Researcher: The target is an archaeal plasmid stabilization system protein.

Target sequence: MTYQLLIEEKALEFLRSLPEKSRRLVADRCLALSDDPFPGGERGDRKALHLAGHKKLYRLHVGRSYTVFYRIYEDEKVVSILAITTIEKAHKMYGRL

Starting minibinder sequence: SKDAVFEVAREIAKNKKLTTRLRRAATIAALSIAAGASASPLRNLFNEVIRLLKKEIKNFGSKDAKKYLKEFKKAVGEFEEDEARQ

The two are predicted to dock like this:
Amino acid sequence: MTYQLLIEEKALEFLRSLPEKSRRLVADRCLALSDDPFPGGERGDRKALHLAGHKKLYRLHVGRSYTVFYRIYEDEKVVSILAITTIEKAHKMYGRL
Amino acid sequence: SKDAVFEVAREIAKNKKLTTRLRRAATIAALSIAAGASASPLRNLFNEVIRLLKKEIKNFGSKDAKKYLKEFKKAVGEFEEDEARQ
């Protein structure tokens, strides 16, 4: 475990709203970011996002249903979870980050 | 109950007036509850949040931490009662 986790309120609200099975899966995948938040590895579920005006922004796909947006603060060793949404709605989140 | 602990942990995690160490401990507790962690790992996380809340009160006199400590201990007590019933 090399990174500490912080989470924005709206991401926790979304997580709380999910059915139990989905909530457990998404929460478990979020916890895993503390060990390995970077793209690569066998899962292929993390990507760096290259958006104008945004640096160190990443997303994690959870199953085929959810996207977790997060930022890595390497100097502080922190991963900040910014938002969680369905994959269908993820395109709307790019303008809101 | 786990739900009550989750809600207090969420309030702690979002409170930007608190130290980052306390907020991170609350974040891990909330996520671990949501992930369905078993009682034993959860107790360790809850004890750490309590320890850090007491430290926040001692070091900074935080009124928010005093309120959260009372609420968090009550919620953890309810969690332990639920666990005792299986």
């Amino acid at each position: 475990m090399t990174y500490q986790l912080l989470i924005e309120e709206k991401a926790l609200e979304f997580l709380r709203s999910l059915p139990e099975k989905s909530r457990r899966l998404v929460a478990d995948r979020c916890l895993a970011l503390s060990d390995d938040p970077f793209p690569g590895g066998e899962r292929g579920d993390r990507k760096a996002l290259h958006l104008a005006g945004h640096k160190k922004l990443y997303r994690l796909h959870v199953g085929r249903s959810y996207t977790v947006f997060y930022r890595i603060y390497e100097d502080e060793k922190v991963v900040s979870i910014l938002a969680i949404t369905t994959i269908e709605k993820a395109h709307k989140m790019y303008g809101r980050l | 109950s786990k739900d009550a602990v989750f809600e207090v942990a969420r309030e702690i995690a979002k409170n930007k007036k608190l130290t980052t160490r306390l907020r991170r401990a609350a974040t891990i507790a909330a996520l671990s509850i949501a992930a369905g962690a078993s009682a034993s790992p959860l107790r360790n996380l809850f004890n750490e949040v309590i320890r850090l809340l007491k430290k926040e009160i001692k070091n900074f006199g935080s009124k928010d931490a005093k309120k959260y400590l009372k609420e968090f201990k009550k919620a953890v007590g309810e969690f332990e009662e639920d666990e005792a019933r299986q």

Modeller: All structures and effects on binding here are computed, not measured, and reflect how favorably a structure prediction judges the interface.

Researcher: What does F6Y do in the binder's first helix?

Modeller: It is predicted to be harmful. Binder Phe6 rests against the target's Leu12 and Arg16, and with tyrosine the binder cannot be placed reliably. The added hydroxyl may be hard to accommodate against leucine and the nonpolar stem of arginine. Phe6 stays.

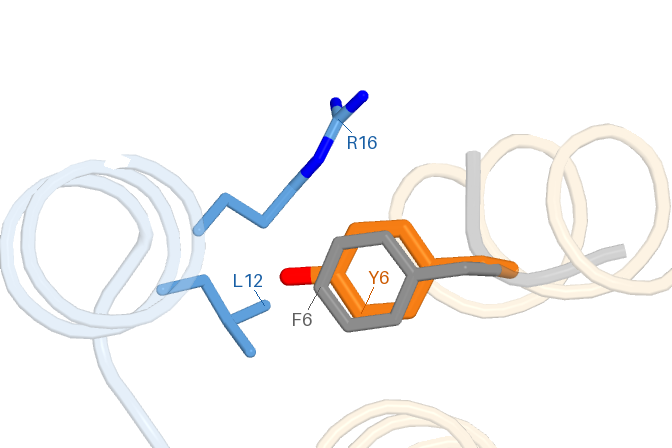
F6Y beside target Leu12 and Arg16, with the old side chain in gray, the new one in orange and target residues in blue. Dashes in these pictures mark polar contacts in a single prediction; the discussion ignores those that don't recur across predictions.

Researcher: And E7D, one position along?

Modeller: This mutation is expected to enhance affinity. Both Glu7 and Asp7 of the binder form a salt bridge with target Arg16, so the contacts alone don't explain the gain. Aspartate is one methylene shorter and may hold the same charge in place with less loss of freedom. This mutant becomes the parent, the design on which further mutations are made.

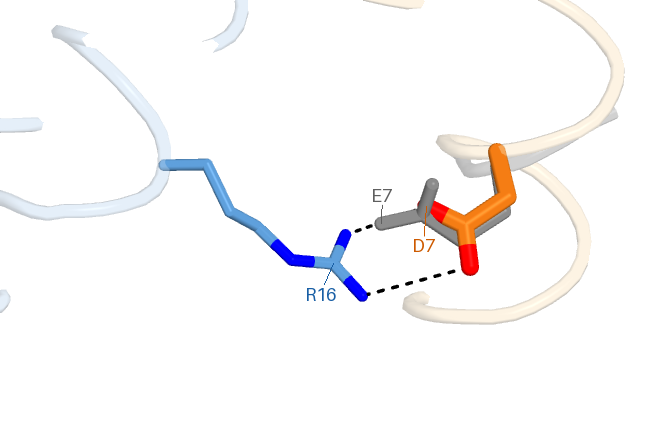
E7D shown with target Arg16.

Researcher: How does D7Q compare with that parent?

Modeller: It is predicted to be harmful. The neutral amide of binder Gln7 only grazes target Arg16, and the salt bridge is gone. Binder Arg10 picks up a salt bridge with target Glu13, but that apparently doesn't make up for the loss. Asp7 is kept.

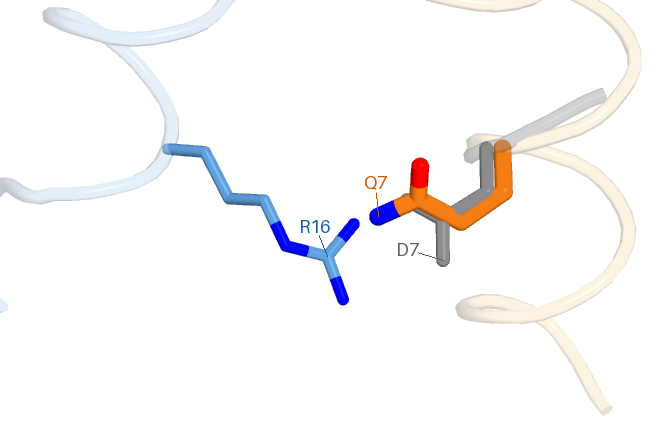
D7Q next to target Arg16.

Researcher: What about A35D, in the second helix?

Modeller: Expect it to reduce affinity. Binder Ala35 lies against Ala27 and Asp28 on a target helix. Aspartate hydrogen-bonds to the backbone of Asp28 and touches that residue and target Leu31, but it also brings two negative charges together. Repulsion probably outweighs the new bond, and the parent is unchanged.

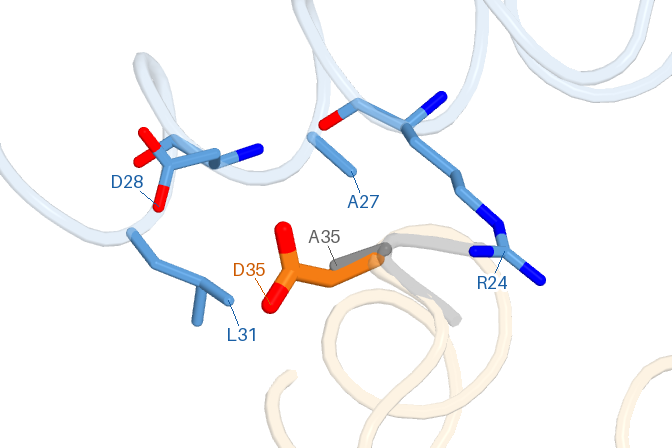
A35D among target Arg24, Ala27, Asp28 and Leu31.

Researcher: And A35V at the same position?

Modeller: Valine is predicted to be very harmful. Where alanine fits against the target's Ala27 and Asp28, this mutant yields no trustworthy arrangement of the two proteins. Valine branches right next to the backbone, so it may crowd the facing helix, and it is also less suited to a helix than alanine.

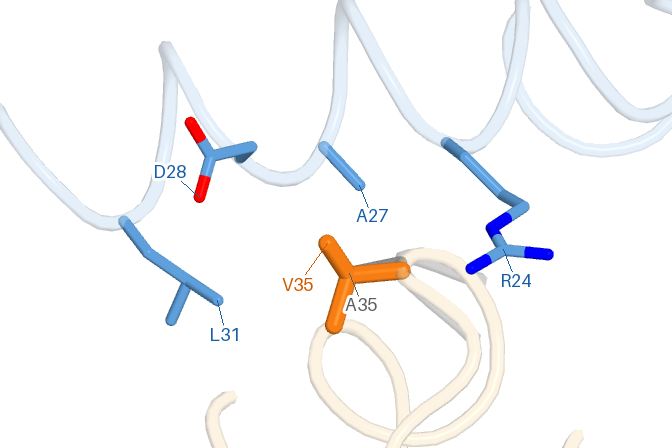
A35V with target Arg24, Ala27, Asp28 and Leu31.

Researcher: How does A35M fare?

Modeller: It is expected to reduce affinity sharply. The modelled complex is again too uncertain to read new contacts from. Methionine is unbranched and comfortable in helices, which suggests that size is the shared problem in the space alanine fills. The binder keeps Ala35.

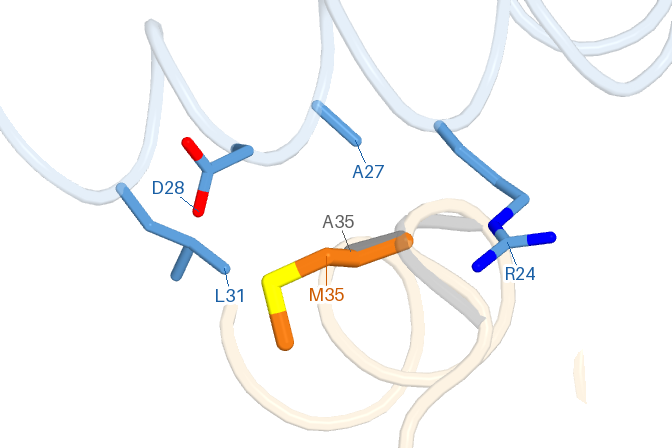
A35M alongside target Arg24, Ala27, Asp28 and Leu31.

Researcher: What happens next door with A34K?

Modeller: That one is predicted to be strongly harmful. In the parent, binder Ala34 sits against target Arg23, whereas the mutant has no dependable docking. A long, positive lysine could be short of room there and be repelled by the arginine as well. Ala34 remains.

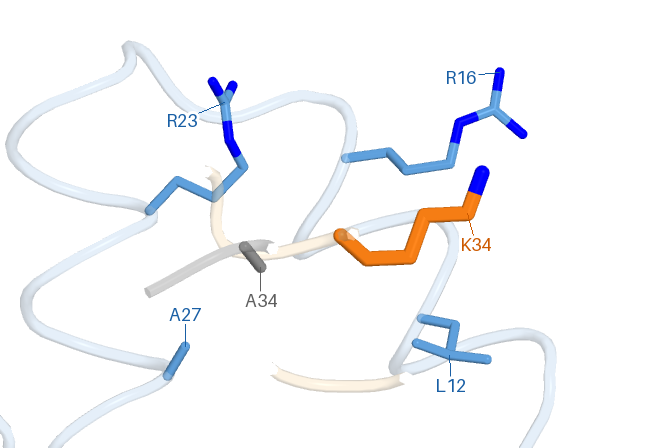
A34K with target Leu12, Arg16, Arg23 and Ala27.

Researcher: What about K16W, in the loop between those two binder helices?

Modeller: The mutation is expected to reduce affinity. Binder Lys16 brushes target Glu8, while tryptophan finds no lasting partner on the target. Elsewhere, binder Arg10 gains a salt bridge with target Glu13. Losing a positive charge near Glu8, or leaving a large ring unpaired, may cost more than that bridge returns. Lys16 stays.

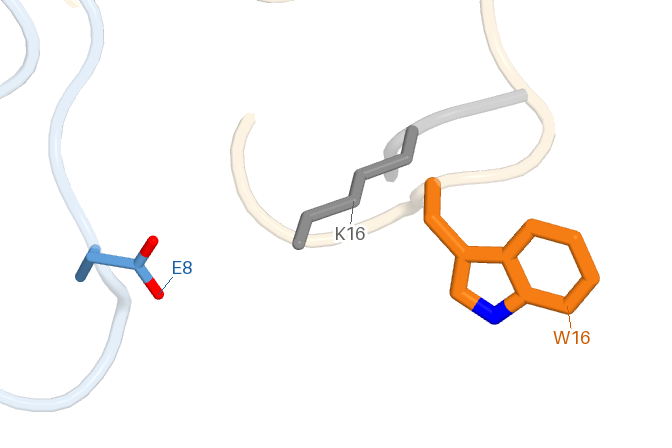
K16W near target Glu8.

Researcher: Back at binder position 35, what does A35E do?

Modeller: It is predicted to be harmful. Glutamate keeps alanine's contacts with target Ala27 and Asp28 and reaches Leu31 too, but its carboxylate lies near that of Asp28, so repulsion is again a likely cause. Alanine outranks all four replacements, though the contacts don't show why the acidic ones lose less than the nonpolar ones.

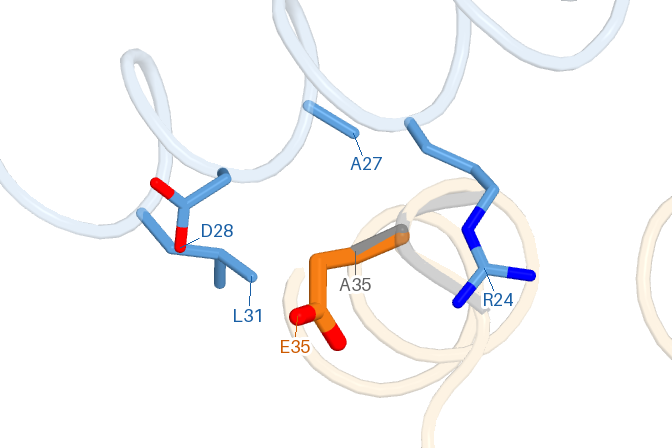
A35E beside target Arg24, Ala27, Asp28 and Leu31.

Researcher: And D7Y in the first helix?

Modeller: Tyrosine there is expected to reduce affinity greatly. It removes the charge that pairs binder Asp7 with target Arg16, and no credible binding geometry emerges. Because the drop is larger than with glutamine, the bulky ring probably adds a penalty of its own.

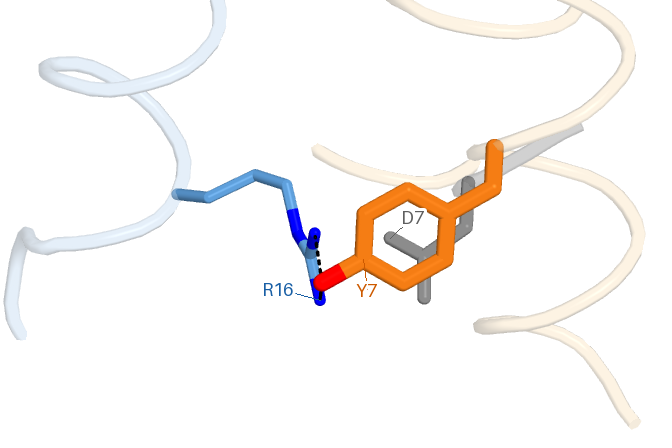
D7Y shown with target Arg16.

Researcher: How about T27Y, in the second helix?

Modeller: It is predicted to be highly harmful. Binder Thr27 nestles against Leu5, Leu6 and Ile7 of a target strand. The mutant's position on the target is unresolved, so I can only infer that a large aromatic ring doesn't fit where the helix runs so close to the strand. Thr27 is retained.

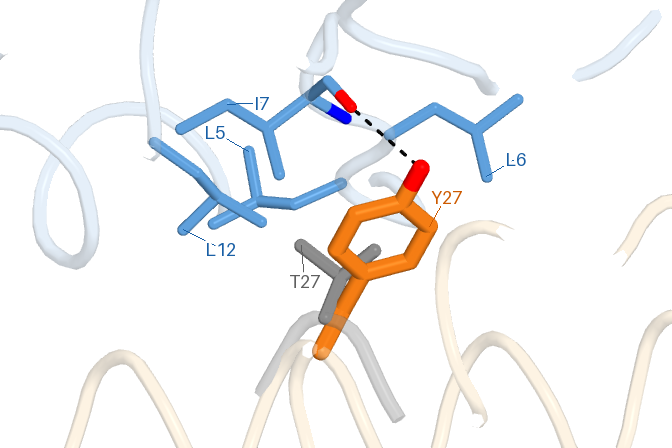
T27Y with target Leu5, Leu6, Ile7 and Leu12.

Researcher: What is the effect of D7M?

Modeller: It is expected to reduce affinity. Binder Met7 still lies against target Arg16, but it cannot form aspartate's salt bridge. Glutamine, tyrosine and methionine all fall below aspartate, which suggests that touching this arginine is no substitute for pairing with its charge.

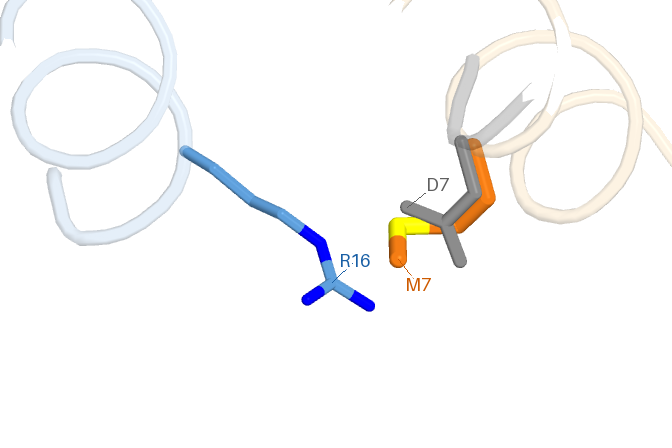
D7M next to target Arg16.

Researcher: And S32A in the second helix?

Modeller: This mutation is predicted to be very harmful. Binder Ser32 makes only glancing contact with target Leu31, and alanine makes none consistently. So small a difference doesn't explain so large a loss. The hydroxyl might support the binder's local structure, but that is conjecture. The parent keeps Ser32.

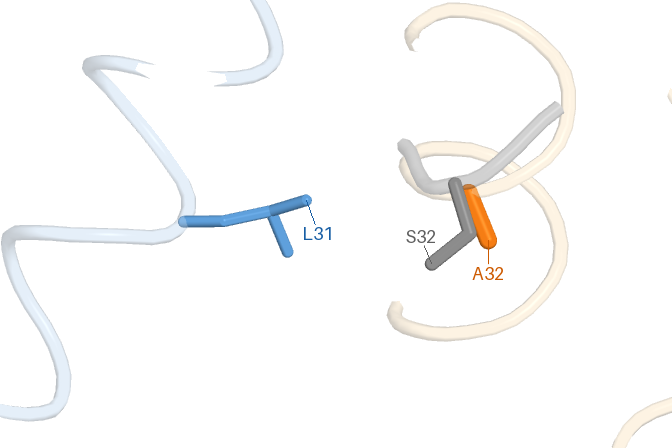
S32A beside target Leu31.

Researcher: What does R23F do, earlier in that binder helix?

Modeller: Expect it to reduce affinity. Binder Arg23 hardly reaches target Leu6, and phenylalanine settles against it. Farther along, binder Ala34 gains a backbone-to-backbone hydrogen bond with target Arg24, while binder Leu31 loses its contact with target Cys30. The ring may shift the helix, improving the local fit at the expense of packing elsewhere. It isn't carried forward.

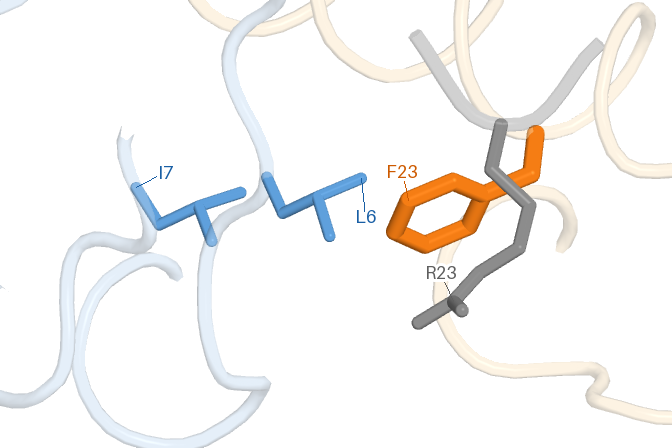
R23F with target Leu6 and Ile7.

Researcher: How does R10K fare in the first helix?

Modeller: It is predicted to be helpful. In the parent, binder Arg10 touches target Glu9 and Leu12 and forms a salt bridge with Glu9. Lysine keeps these interactions and bridges to Glu13 as well, and binder Ala30 now meets target Leu12. The compact ammonium group seems to sit well between the two glutamates, enough to offset its closeness to the target's positive Arg16. The parent is now E7D+R10K.

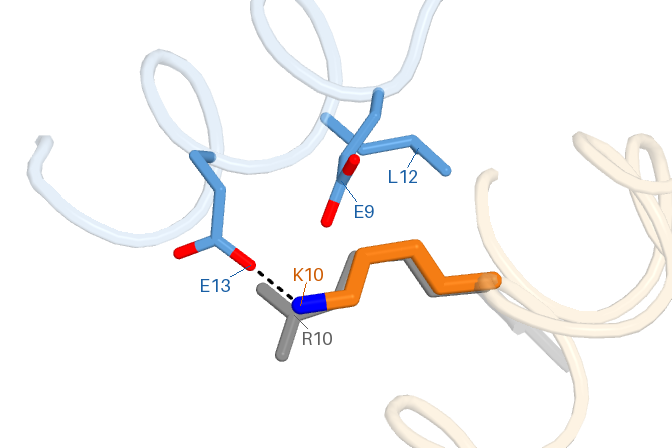
R10K among target Glu9, Leu12 and Glu13.

Researcher: And R24S, in the binder's second helix?

Modeller: It is expected to enhance affinity greatly. Binder Arg24 simply leans on target Gln4. Serine keeps that contact and hydrogen-bonds both to Gln4 and to the backbone of target Leu5. Its neighbors gain too: binder Thr27 hydrogen-bonds to the Leu5 backbone, binder Thr20 meets Gln4, and binder Ile28 meets target Leu31. A short polar side chain probably lets the helix settle closer to the strand, where hydroxyls can reach the backbone. The mutation is kept.

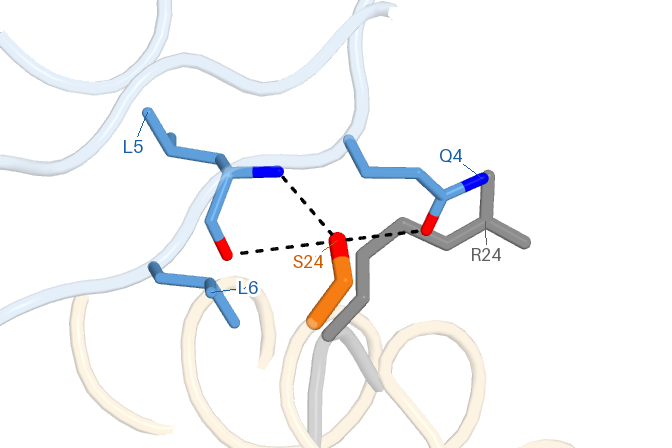
R24S with target Gln4, Leu5 and Leu6.

Researcher: Which design ranks highest overall?

Modeller: E7D+R10K+R24S, which has a confidently modelled interface and is predicted to bind far better than the starting design.

Its sequence: SKDAVFDVAKEIAKNKKLTTRLRSAATIAALSIAAGASASPLRNLFNEVIRLLKKEIKNFGSKDAKKYLKEFKKAVGEFEEDEARQ

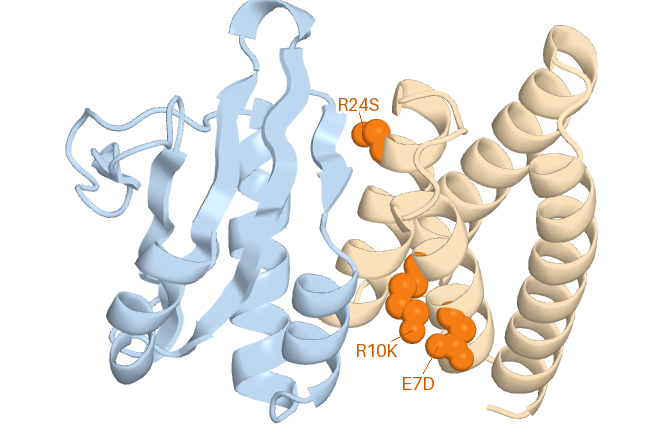
The whole final complex, with the target in pale blue, the binder in pale orange and the side chains changed by E7D+R10K+R24S as orange spheres.

Researcher: What does this target want from a binder?

Modeller: On the binder's first helix, the predictions favor charges that complement the facing target helix. That means aspartate at position 7 for target Arg16, lysine at 10 for target Glu9 and Glu13, and Lys14 as another partner for Glu9. Beside them, binder Phe6 covers target Leu12 and Arg16.

On the second helix, they favor a close fit. Small hydroxyl-bearing residues, Ser24 and Thr27, hydrogen-bond to the target strand at Gln4 and Leu5. The binder's Ile28 and Leu31 supply nonpolar contact around target Leu31, while its alanines at 30, 34 and 35 lie against the target's helical surface.

The predictions argue against neutral replacements for binder Asp7, bulk at 27, 34 or 35, and a negative charge near target Asp28. They also favor leaving the binder's Phe6, Lys16, Arg23 and Ser32 as they are. Every aromatic substitution here ranks lower, while each predicted gain comes from a smaller side chain that keeps or adds polar interactions with the target.